Q: An arginine near the target's C-terminus, cradled by the antibody's light chain, marks this site. The target is a helix-turn-helix transcriptional regulator from Psychrosphaera.

Target: MMLLINPDHLSKREKEVYSHIIQGRSQKEIADKLYICIRTVKFHCGNIYQKLKVKNKIDLIKQINLMEQSDIKQIRIAESGPKFR

Starting antibody Fv: VH: DVQLQESGPSLVKPSQTLSLTCSVTGDSVSSNLWSWIRKFPGNRLEYMGYVNPAGRSKYNPSLKSRISITRDTSKNQYYLDLNSVTTEDTATYYCANGNLVYWGQGTLVTVSA VL: DIVLTQSPATLSVTPGNSVSLSCRASQSVEKYLHWYQQKSHESPRLLIKYASELVSGIPSRFSGSGSGTDFTLSINSVETEDFGMYFCQQSKSLPLTFGGGTKLEIK

This is the structural model for those sequences.
């Protein structure tokens, strides 16, 4: 099973936290960079995981890595030439 | 239809960061791959890299220590930051979709003291 | 990186004559080779995808052939609007790479 990770529907603050998660930063590093407490970071992480339908950070990173492995196939997707997209 | 438009400064000083914006209409920045390409004087094209739907980016190895491609899905924009530029970074910069079918009009960036 | 070498660098041609442009890859790109046209002050325009597939809206005087490492773009009966730069581009592997280009100019 491969999930398509798309952070578009995350809130503004959740998108900021998400960007740091996918860069591999710890919750403490995220808290320091965003000038918020670790409890707030944990709250956002929980919401992010729920909205993206992943179990935790490990699961999120696994799904993103699977997407990256197929990026070249997405670049090739339009064999018949583009119409309106 | 998908349309892309580059914007940003046309002149950047050496050692500074070149920062460009691509505004996308007719498609969502969050749902596809989006690329930057540049054309040097003398007509050489260089693929710089892309950002994917998850927000992860991949870069041409020749640039990876200096390049950042990011996006803001709420503005439907994505960005190029190129650090520590030299006159050799003078080029026309294009944004394009992942399969390089839709291109912006291009913006000339000159790096000069 | 996969290097694409285009030849000749410049082609001078009288309108009405036919030309062929070469693109050679440093390793096999299979069918993942595409051709673009770029006129002065315009962005690149895709002409041929996957070596030989003509893109919708591109005139039938354009055609492509080849696979693996040797590819050809042909233009039958060149028209004045065809002058400009032509680039090949491979999508076999990342990073995507372009050839050095062939300038098609009026003789």
């Amino acid at each position: 099973m491969m999930l398509l990770i798309n952070p578009d529907h995350l809130s503004k603050r959740e998108k900021e936290v998400y960007s740091h998660i996918i860069q591999g930063r710890s919750q403490k590093e995220i808290a320091d960079k965003l000038y918020i407490c670790i409890r707030t970071v944990k709250f956002h992480c929980g919401n992010i995981y729920q909205k993206l339908k992943v179990k935790n950070k490990i699961d999120l990173i696994k799904q993103i890595n699977l997407m990256e492995q197929s990026d070249i196939k997405q670049i090739r997707i339009a064999e018949s030439g583009p119409k309106f997209r | 239809d998908v349309q892309l438009q580059e914007s940003g400064p046309s002149l950047v000083k050496p050692s500074q960061t070149l920062s460009l914006t691509c505004s996308v209409t007719g498609d969502s920045v969050s749902s596809n791959l989006w690329s930057w390409i540049r054309k040097f004087p003398g007509n050489r094209l260089e693929y710089m890299g892309y950002v994917n739907p998850a927000g992860r980016s991949k870069y041409n190895p020749s640039l990876k220590s200096r390049i950042s491609i990011t996006r803001d899905t709420s503005k439907n924009q994505y960005y190029l930051d190129l650090n520590s530029v030299t006159t050799e970074d003078t080029a026309t910069y294009y944004c394009a979709n992942g399969n390089l079918v839709y291109w912006g009009q291009g913006t000339l960036v000159t790096v000069s003291a | 990186d996969i290097v694409l070498t285009q030849s000749p660098a410049t082609l001078s041609v009288t309108p009405g004559n036919s030309v062929s442009l070469s693109c050679r890859a440093s390793q096999s790109v299979e069918k993942y080779l595409h051709w673009y046209q770029q006129k002065s002050h315009e962005s690149p325009r895709l002409l041929i995808k996957y070596a030989s597939e003509l893109v919708s809206g591109i005139p039938s005087r354009f055609s492509g052939s080849g696979s693996g490492t040797d590819f050809t773009l042909s233009i039958n009966s060149v028209e004045t609007e065809d002058f400009g730069m032509y680039f090949c581009q491979q999508s076999k592997s990342l990073p995507l790479t372009f050839g050095g280009g062939t300038k098609l100019e009026i003789k």

How do they meet?

A: Numbering each chain sequentially, that arginine is R76. The heavy chain covers target E68, D71 and Q74, and both chains meet target I75. All structures and binding changes here come from computation, not measurement.

Q: What does light-chain L94F do?

A: The candidate ranks about level with the start, which stays the reference, meaning the best design so far. In CDR-L3, leucine rests against target I72, whereas the larger phenylalanine only grazes it.

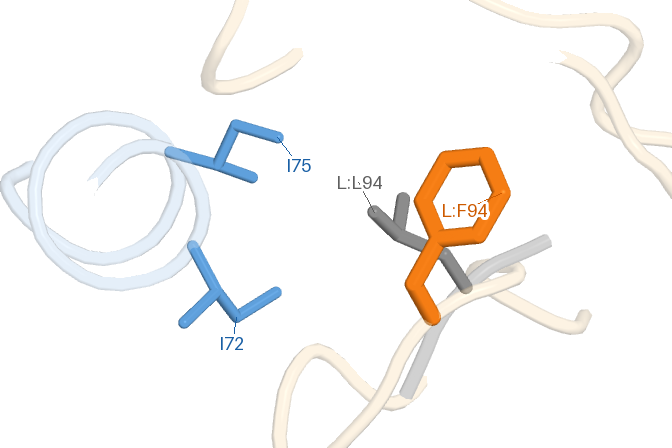
Light-chain L94F near I72 and I75, with the old side chain gray, the new orange and target residues blue. In every panel, a dashed line is a polar contact in that particular model; the description keeps to bonds found in a majority of the models.

Q: And heavy-chain S30D with light-chain L94Y?

A: Predicted binding is far worse. The CDR-H1 serine lies against target D8, so aspartate brings two negative charges together, probably a repulsion. The tyrosine merely brushes target I75, and the antibody shifts.

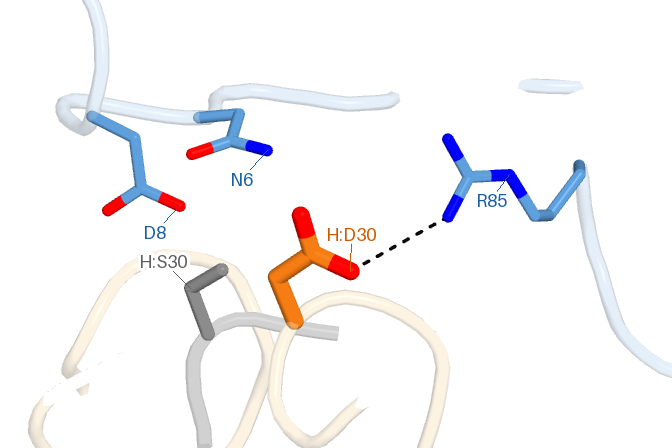
Heavy-chain S30D with target N6, D8 and R85.

Q: What about heavy-chain P53K?

A: It ranks lower. The CDR-H2 proline skims target I5, N6, P7 and M67. Lysine reaches target Q74, but the pose moves and heavy-chain A54 loses its backbone hydrogen bond to target Y18.

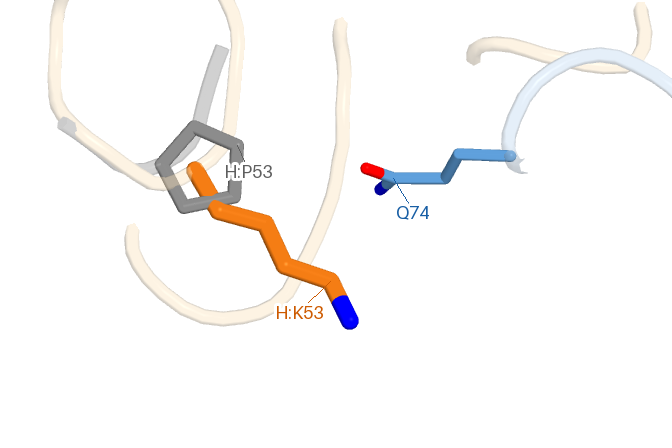
Heavy-chain P53K with target Q74, the old binder overlaid on the new pose.

Q: Heavy-chain S30T with light-chain S91N?

A: The modelled interface deteriorates. The CDR-L3 asparagine keeps serine's backbone hydrogen bond to target R76, but threonine gives up target D8. As the binder shifts, heavy-chain A54 leaves target I5, Y18 and I64.

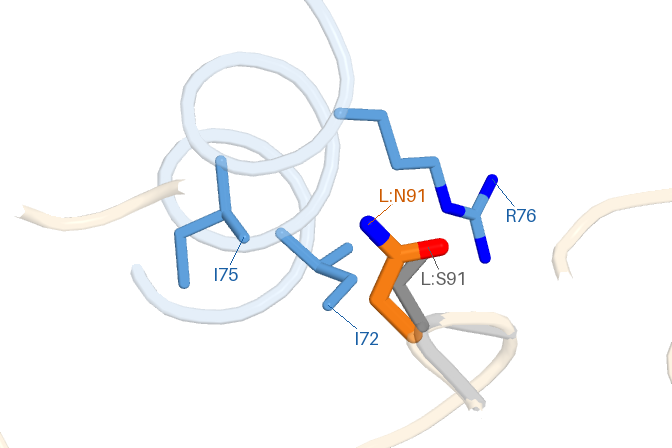
Light-chain S91N with target I72, I75 and R76, the old binder overlaid on the new pose.

Q: How does heavy-chain S30G with light-chain S91E fare?

A: It is predicted to bind more weakly. Glutamate hydrogen-bonds to the backbone of target R76 and I77, while glycine, lacking a side chain, hardly meets target D8. Either replacement could be responsible.

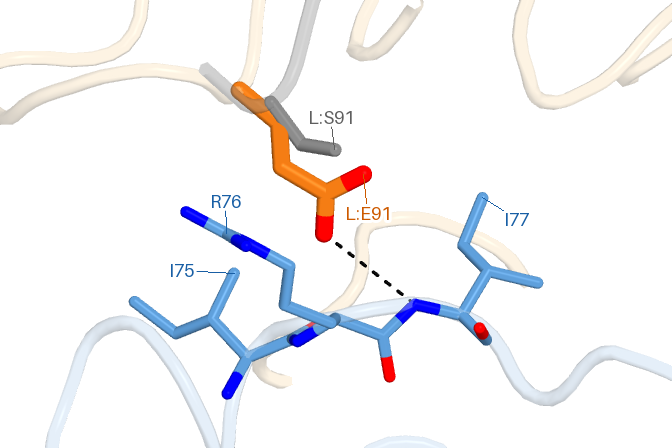
Light-chain S91E with target I75, R76 and I77.

Q: Heavy-chain S28M with light-chain Y32H?

A: The ranking scarcely moves. In CDR-L1, histidine lies against target R76 as tyrosine does, suggesting either ring serves. Methionine, like serine, only skims target D8.

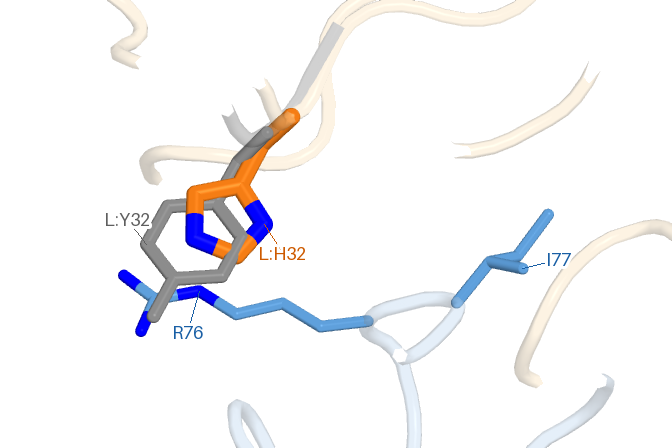
Light-chain Y32H with target R76 and I77.

Q: What comes of heavy-chain S30R/N99A?

A: The pair is predicted to diminish binding. Arginine adds a salt bridge to target D8, and the CDR-H3 alanine trades target I75 for A78 and E79. Heavy-chain A54 also loses target I64, so lost packing may outweigh the charge pairing.

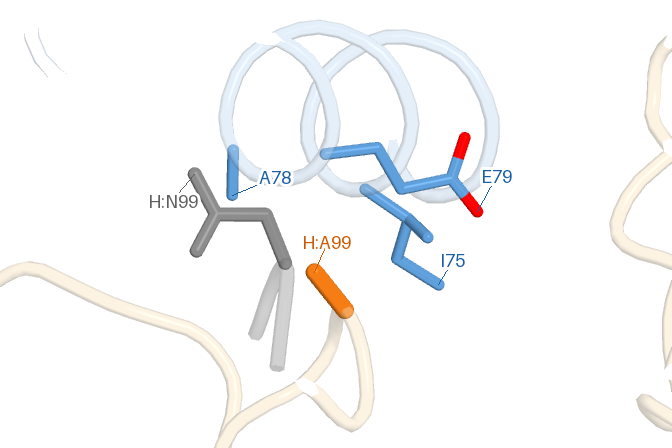
Heavy-chain N99A with target I75, A78 and E79.

Q: And heavy-chain G26Y/P53F?

A: It ranks far lower. The original glycine has no stable target contact and the proline only faint ones. The candidate cannot be placed reliably, so contacts offer no explanation.

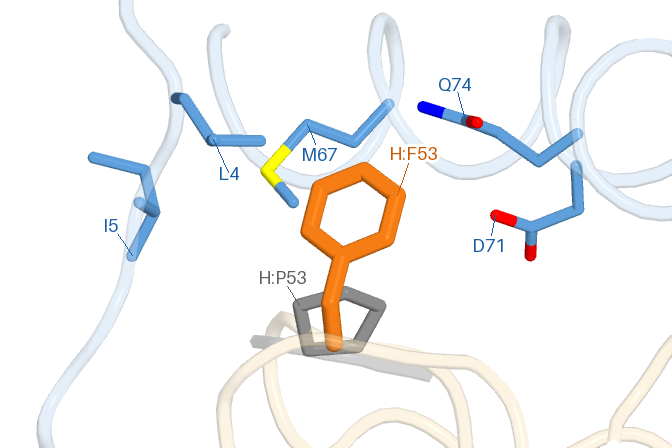
Heavy-chain P53F overlaid on the earlier pose, with target L4, I5, M67, D71 and Q74.

Q: Heavy-chain V101I with light-chain K49G?

A: Predicted binding is essentially unchanged. Where valine grazes target P82, the larger isoleucine meets A78, G81 and P82. Removing the framework lysine costs a hydrogen bond to target A78's backbone, perhaps cancelling that gain.

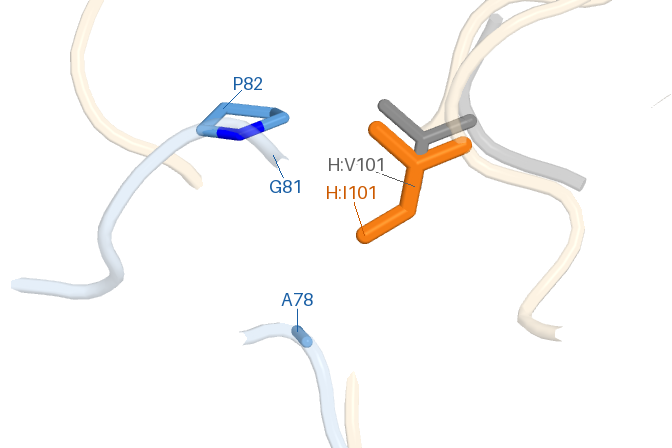
Heavy-chain V101I with target A78, G81 and P82.

Q: What about heavy-chain P53F with light-chain L96I?

A: The modelled interface deteriorates sharply. Isoleucine keeps leucine's contact with target I75, but phenylalanine finds no lasting partner. The pose shifts, parting heavy-chain A54 from target I5 and Y18; the ring may be too bulky here.

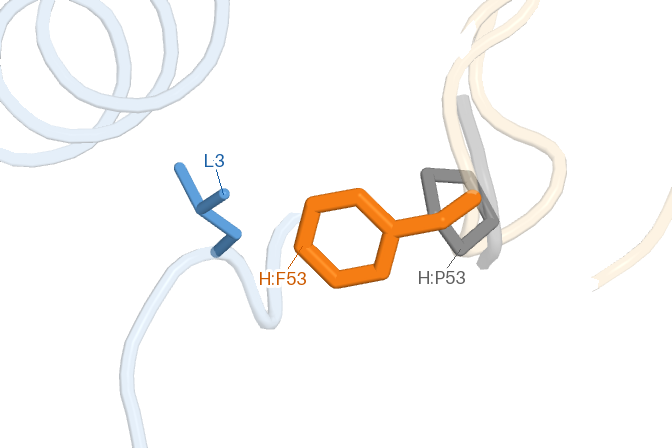
Heavy-chain P53F with target L3, the old binder overlaid on the new pose.

Q: And heavy-chain G98R/V101F?

A: This candidate is predicted to bind more tightly and becomes the reference. Where the CDR-H3 glycine barely reaches target I75, arginine hydrogen-bonds to the backbone of target Q74, I77 and A78 and forms a salt bridge with E79. Its positive tip suits both carbonyl oxygens and acids. Phenylalanine only brushes target A78, so arginine is the likelier contributor, though neither is tested alone.

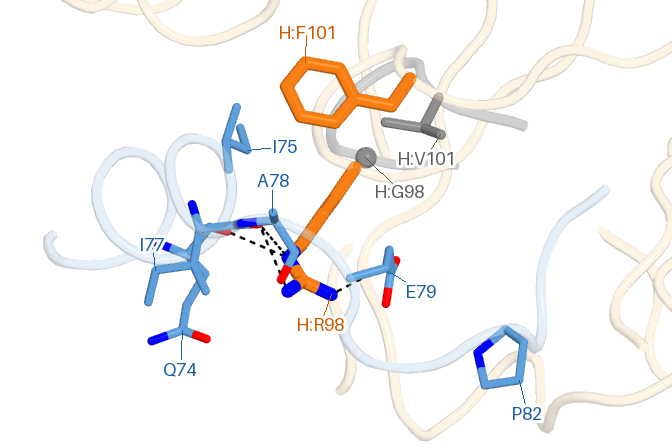
Heavy-chain G98R/V101F with target Q74, I75, I77, A78, E79 and P82.

Q: What does heavy-chain Y102V do?

A: It ranks about the same and is not kept. Tyrosine lies against target E79 and F84, while valine holds neither, suggesting those contacts are dispensable.

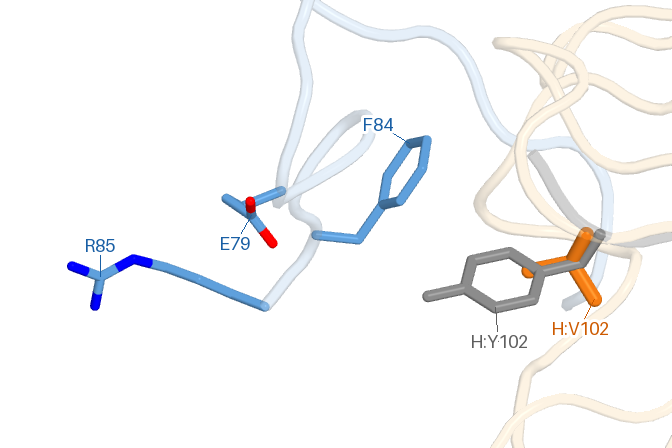
Heavy-chain Y102V with target E79, F84 and R85.

Q: Heavy-chain S30K with light-chain Y32F?

A: It is predicted to bind worse. Lysine swaps serine's hydrogen bond to target D8 for a salt bridge, and phenylalanine stays against target R76. The cost may lie in CDR-H2, which loses contacts with target I64 and N65.

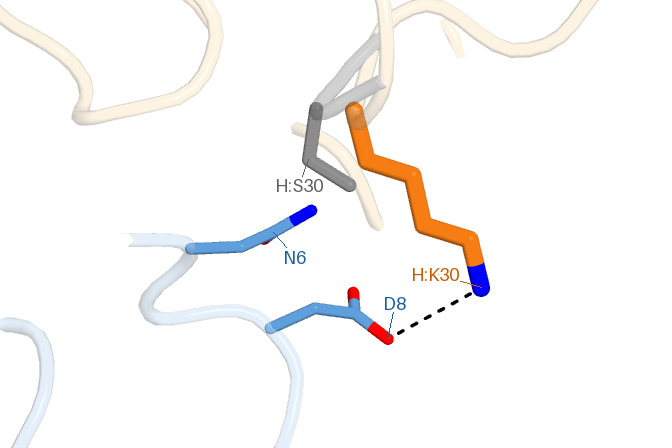
Heavy-chain S30K with target N6 and D8.

Q: How about heavy-chain L33I/N97V?

A: Much weaker binding is predicted. Isoleucine, branching nearer the backbone, drops leucine's contact with target Q74. Valine touches target E79 but cannot reproduce asparagine's hydrogen bond to it. Heavy-chain S30 also loses target D8.

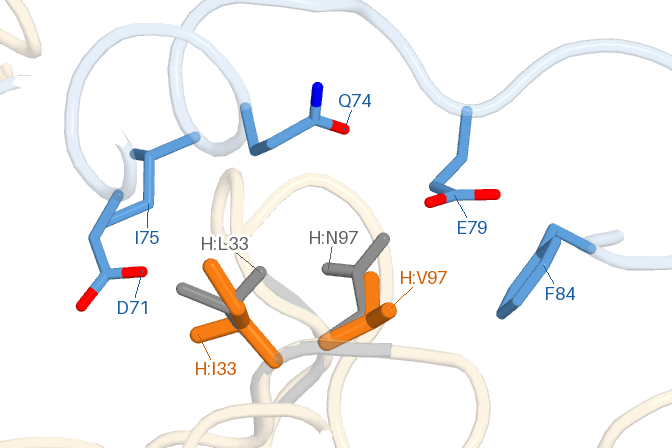
Heavy-chain L33I/N97V with target D71, Q74, I75, E79 and F84, the old binder overlaid on the new pose.

Q: And heavy-chain Y50A?

A: The modelled interface improves, making this the reference. The CDR-H2 tyrosine hydrogen-bonds to target D71 and touches I75, while alanine has no steady partner, so local contacts do not explain the gain. Removing the ring may let CDR-H3 settle: heavy-chain R98 gains a hydrogen bond to target I75's backbone, and heavy-chain N99 one to target E79.

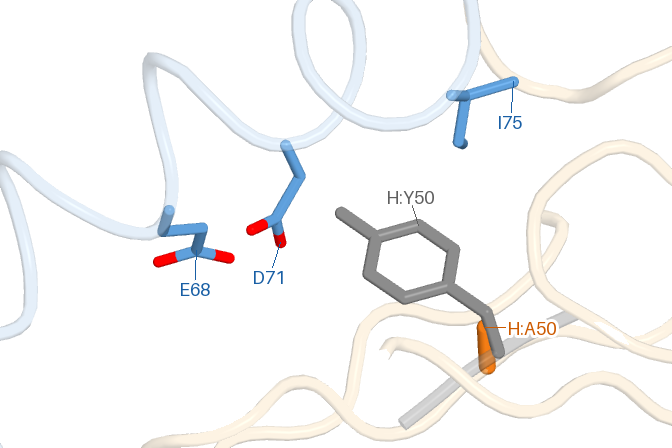
Heavy-chain Y50A with target E68, D71 and I75.

Q: Heavy-chain P53K/F101V?

A: This ranks far lower. Lysine, like proline, makes only glancing contacts, and valine keeps target G81 but loses phenylalanine's contact with E79. Heavy-chain L33 and N52 also lose packing against target Q74 and D71, respectively.

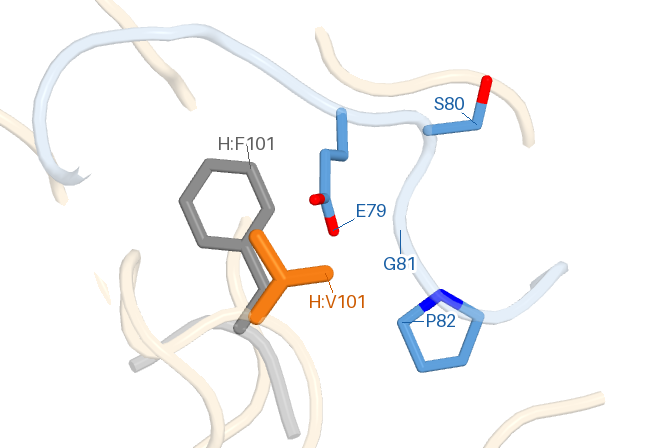
Heavy-chain F101V with target E79, S80, G81 and P82.

Q: What about heavy-chain N52F/P53K?

A: The pair is predicted to boost binding and is kept. Phenylalanine exchanges asparagine's hydrogen bond to target D71 for broader packing across E68, D71 and I72. In a shifted pose, lysine hydrogen-bonds to target Q74 and, through its backbone, to D71. Since its earlier candidates rank lower, the lysine may depend on the neighbouring ring.

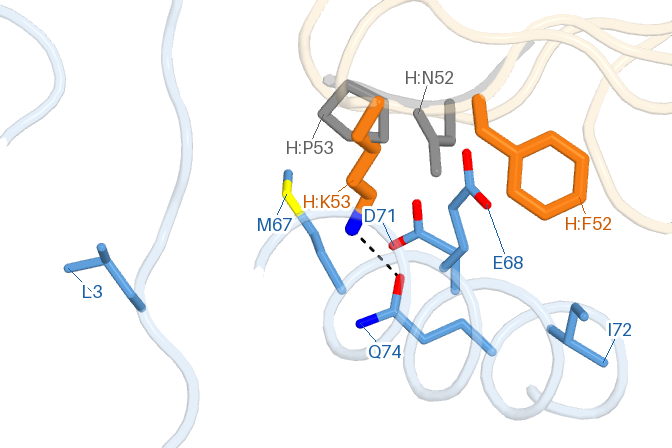
Heavy-chain N52F/P53K with target L3, M67, E68, D71, I72 and Q74.

Q: Which design is best overall?

A: That one, carrying heavy-chain Y50A/N52F/P53K/G98R/V101F and the original light chain. It ranks far above the start, with a confidently predicted interface.

Final design: VH: DVQLQESGPSLVKPSQTLSLTCSVTGDSVSSNLWSWIRKFPGNRLEYMGAVFKAGRSKYNPSLKSRISITRDTSKNQYYLDLNSVTTEDTATYYCANRNLFYWGQGTLVTVSA VL: DIVLTQSPATLSVTPGNSVSLSCRASQSVEKYLHWYQQKSHESPRLLIKYASELVSGIPSRFSGSGSGTDFTLSINSVETEDFGMYFCQQSKSLPLTFGGGTKLEIK

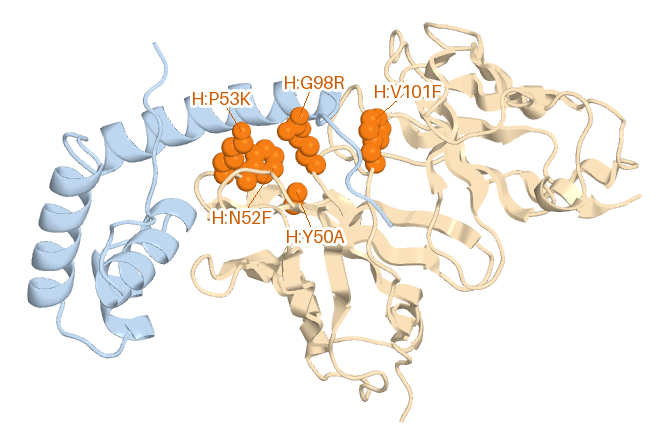
The final complex, with the target pale blue, the binder pale orange and changed side chains as orange spheres.

Q: What does this target want from a binder?

A: The predictions favor nonpolar cover for target I72 and I75, from heavy-chain L33 and F52 and light-chain L94 and L96, with light-chain rings at 32 and 50 against target R76. Around these, they favor positive side chains: heavy-chain R56 and K58 for target E68, and heavy-chain R98 for the target backbone at Q74 and I77. Heavy-chain N97 supplies a hydrogen bond to target E79, and heavy-chain position 50 does better with alanine than tyrosine.

They disfavor phenylalanine at heavy-chain 53, lysine there without F52 beside it, and heavy-chain L33I/N97V. Heavy-chain S30 seems best left alone: every candidate replacing it ranks lower, even with a salt bridge to target D8, although each also carries a second replacement.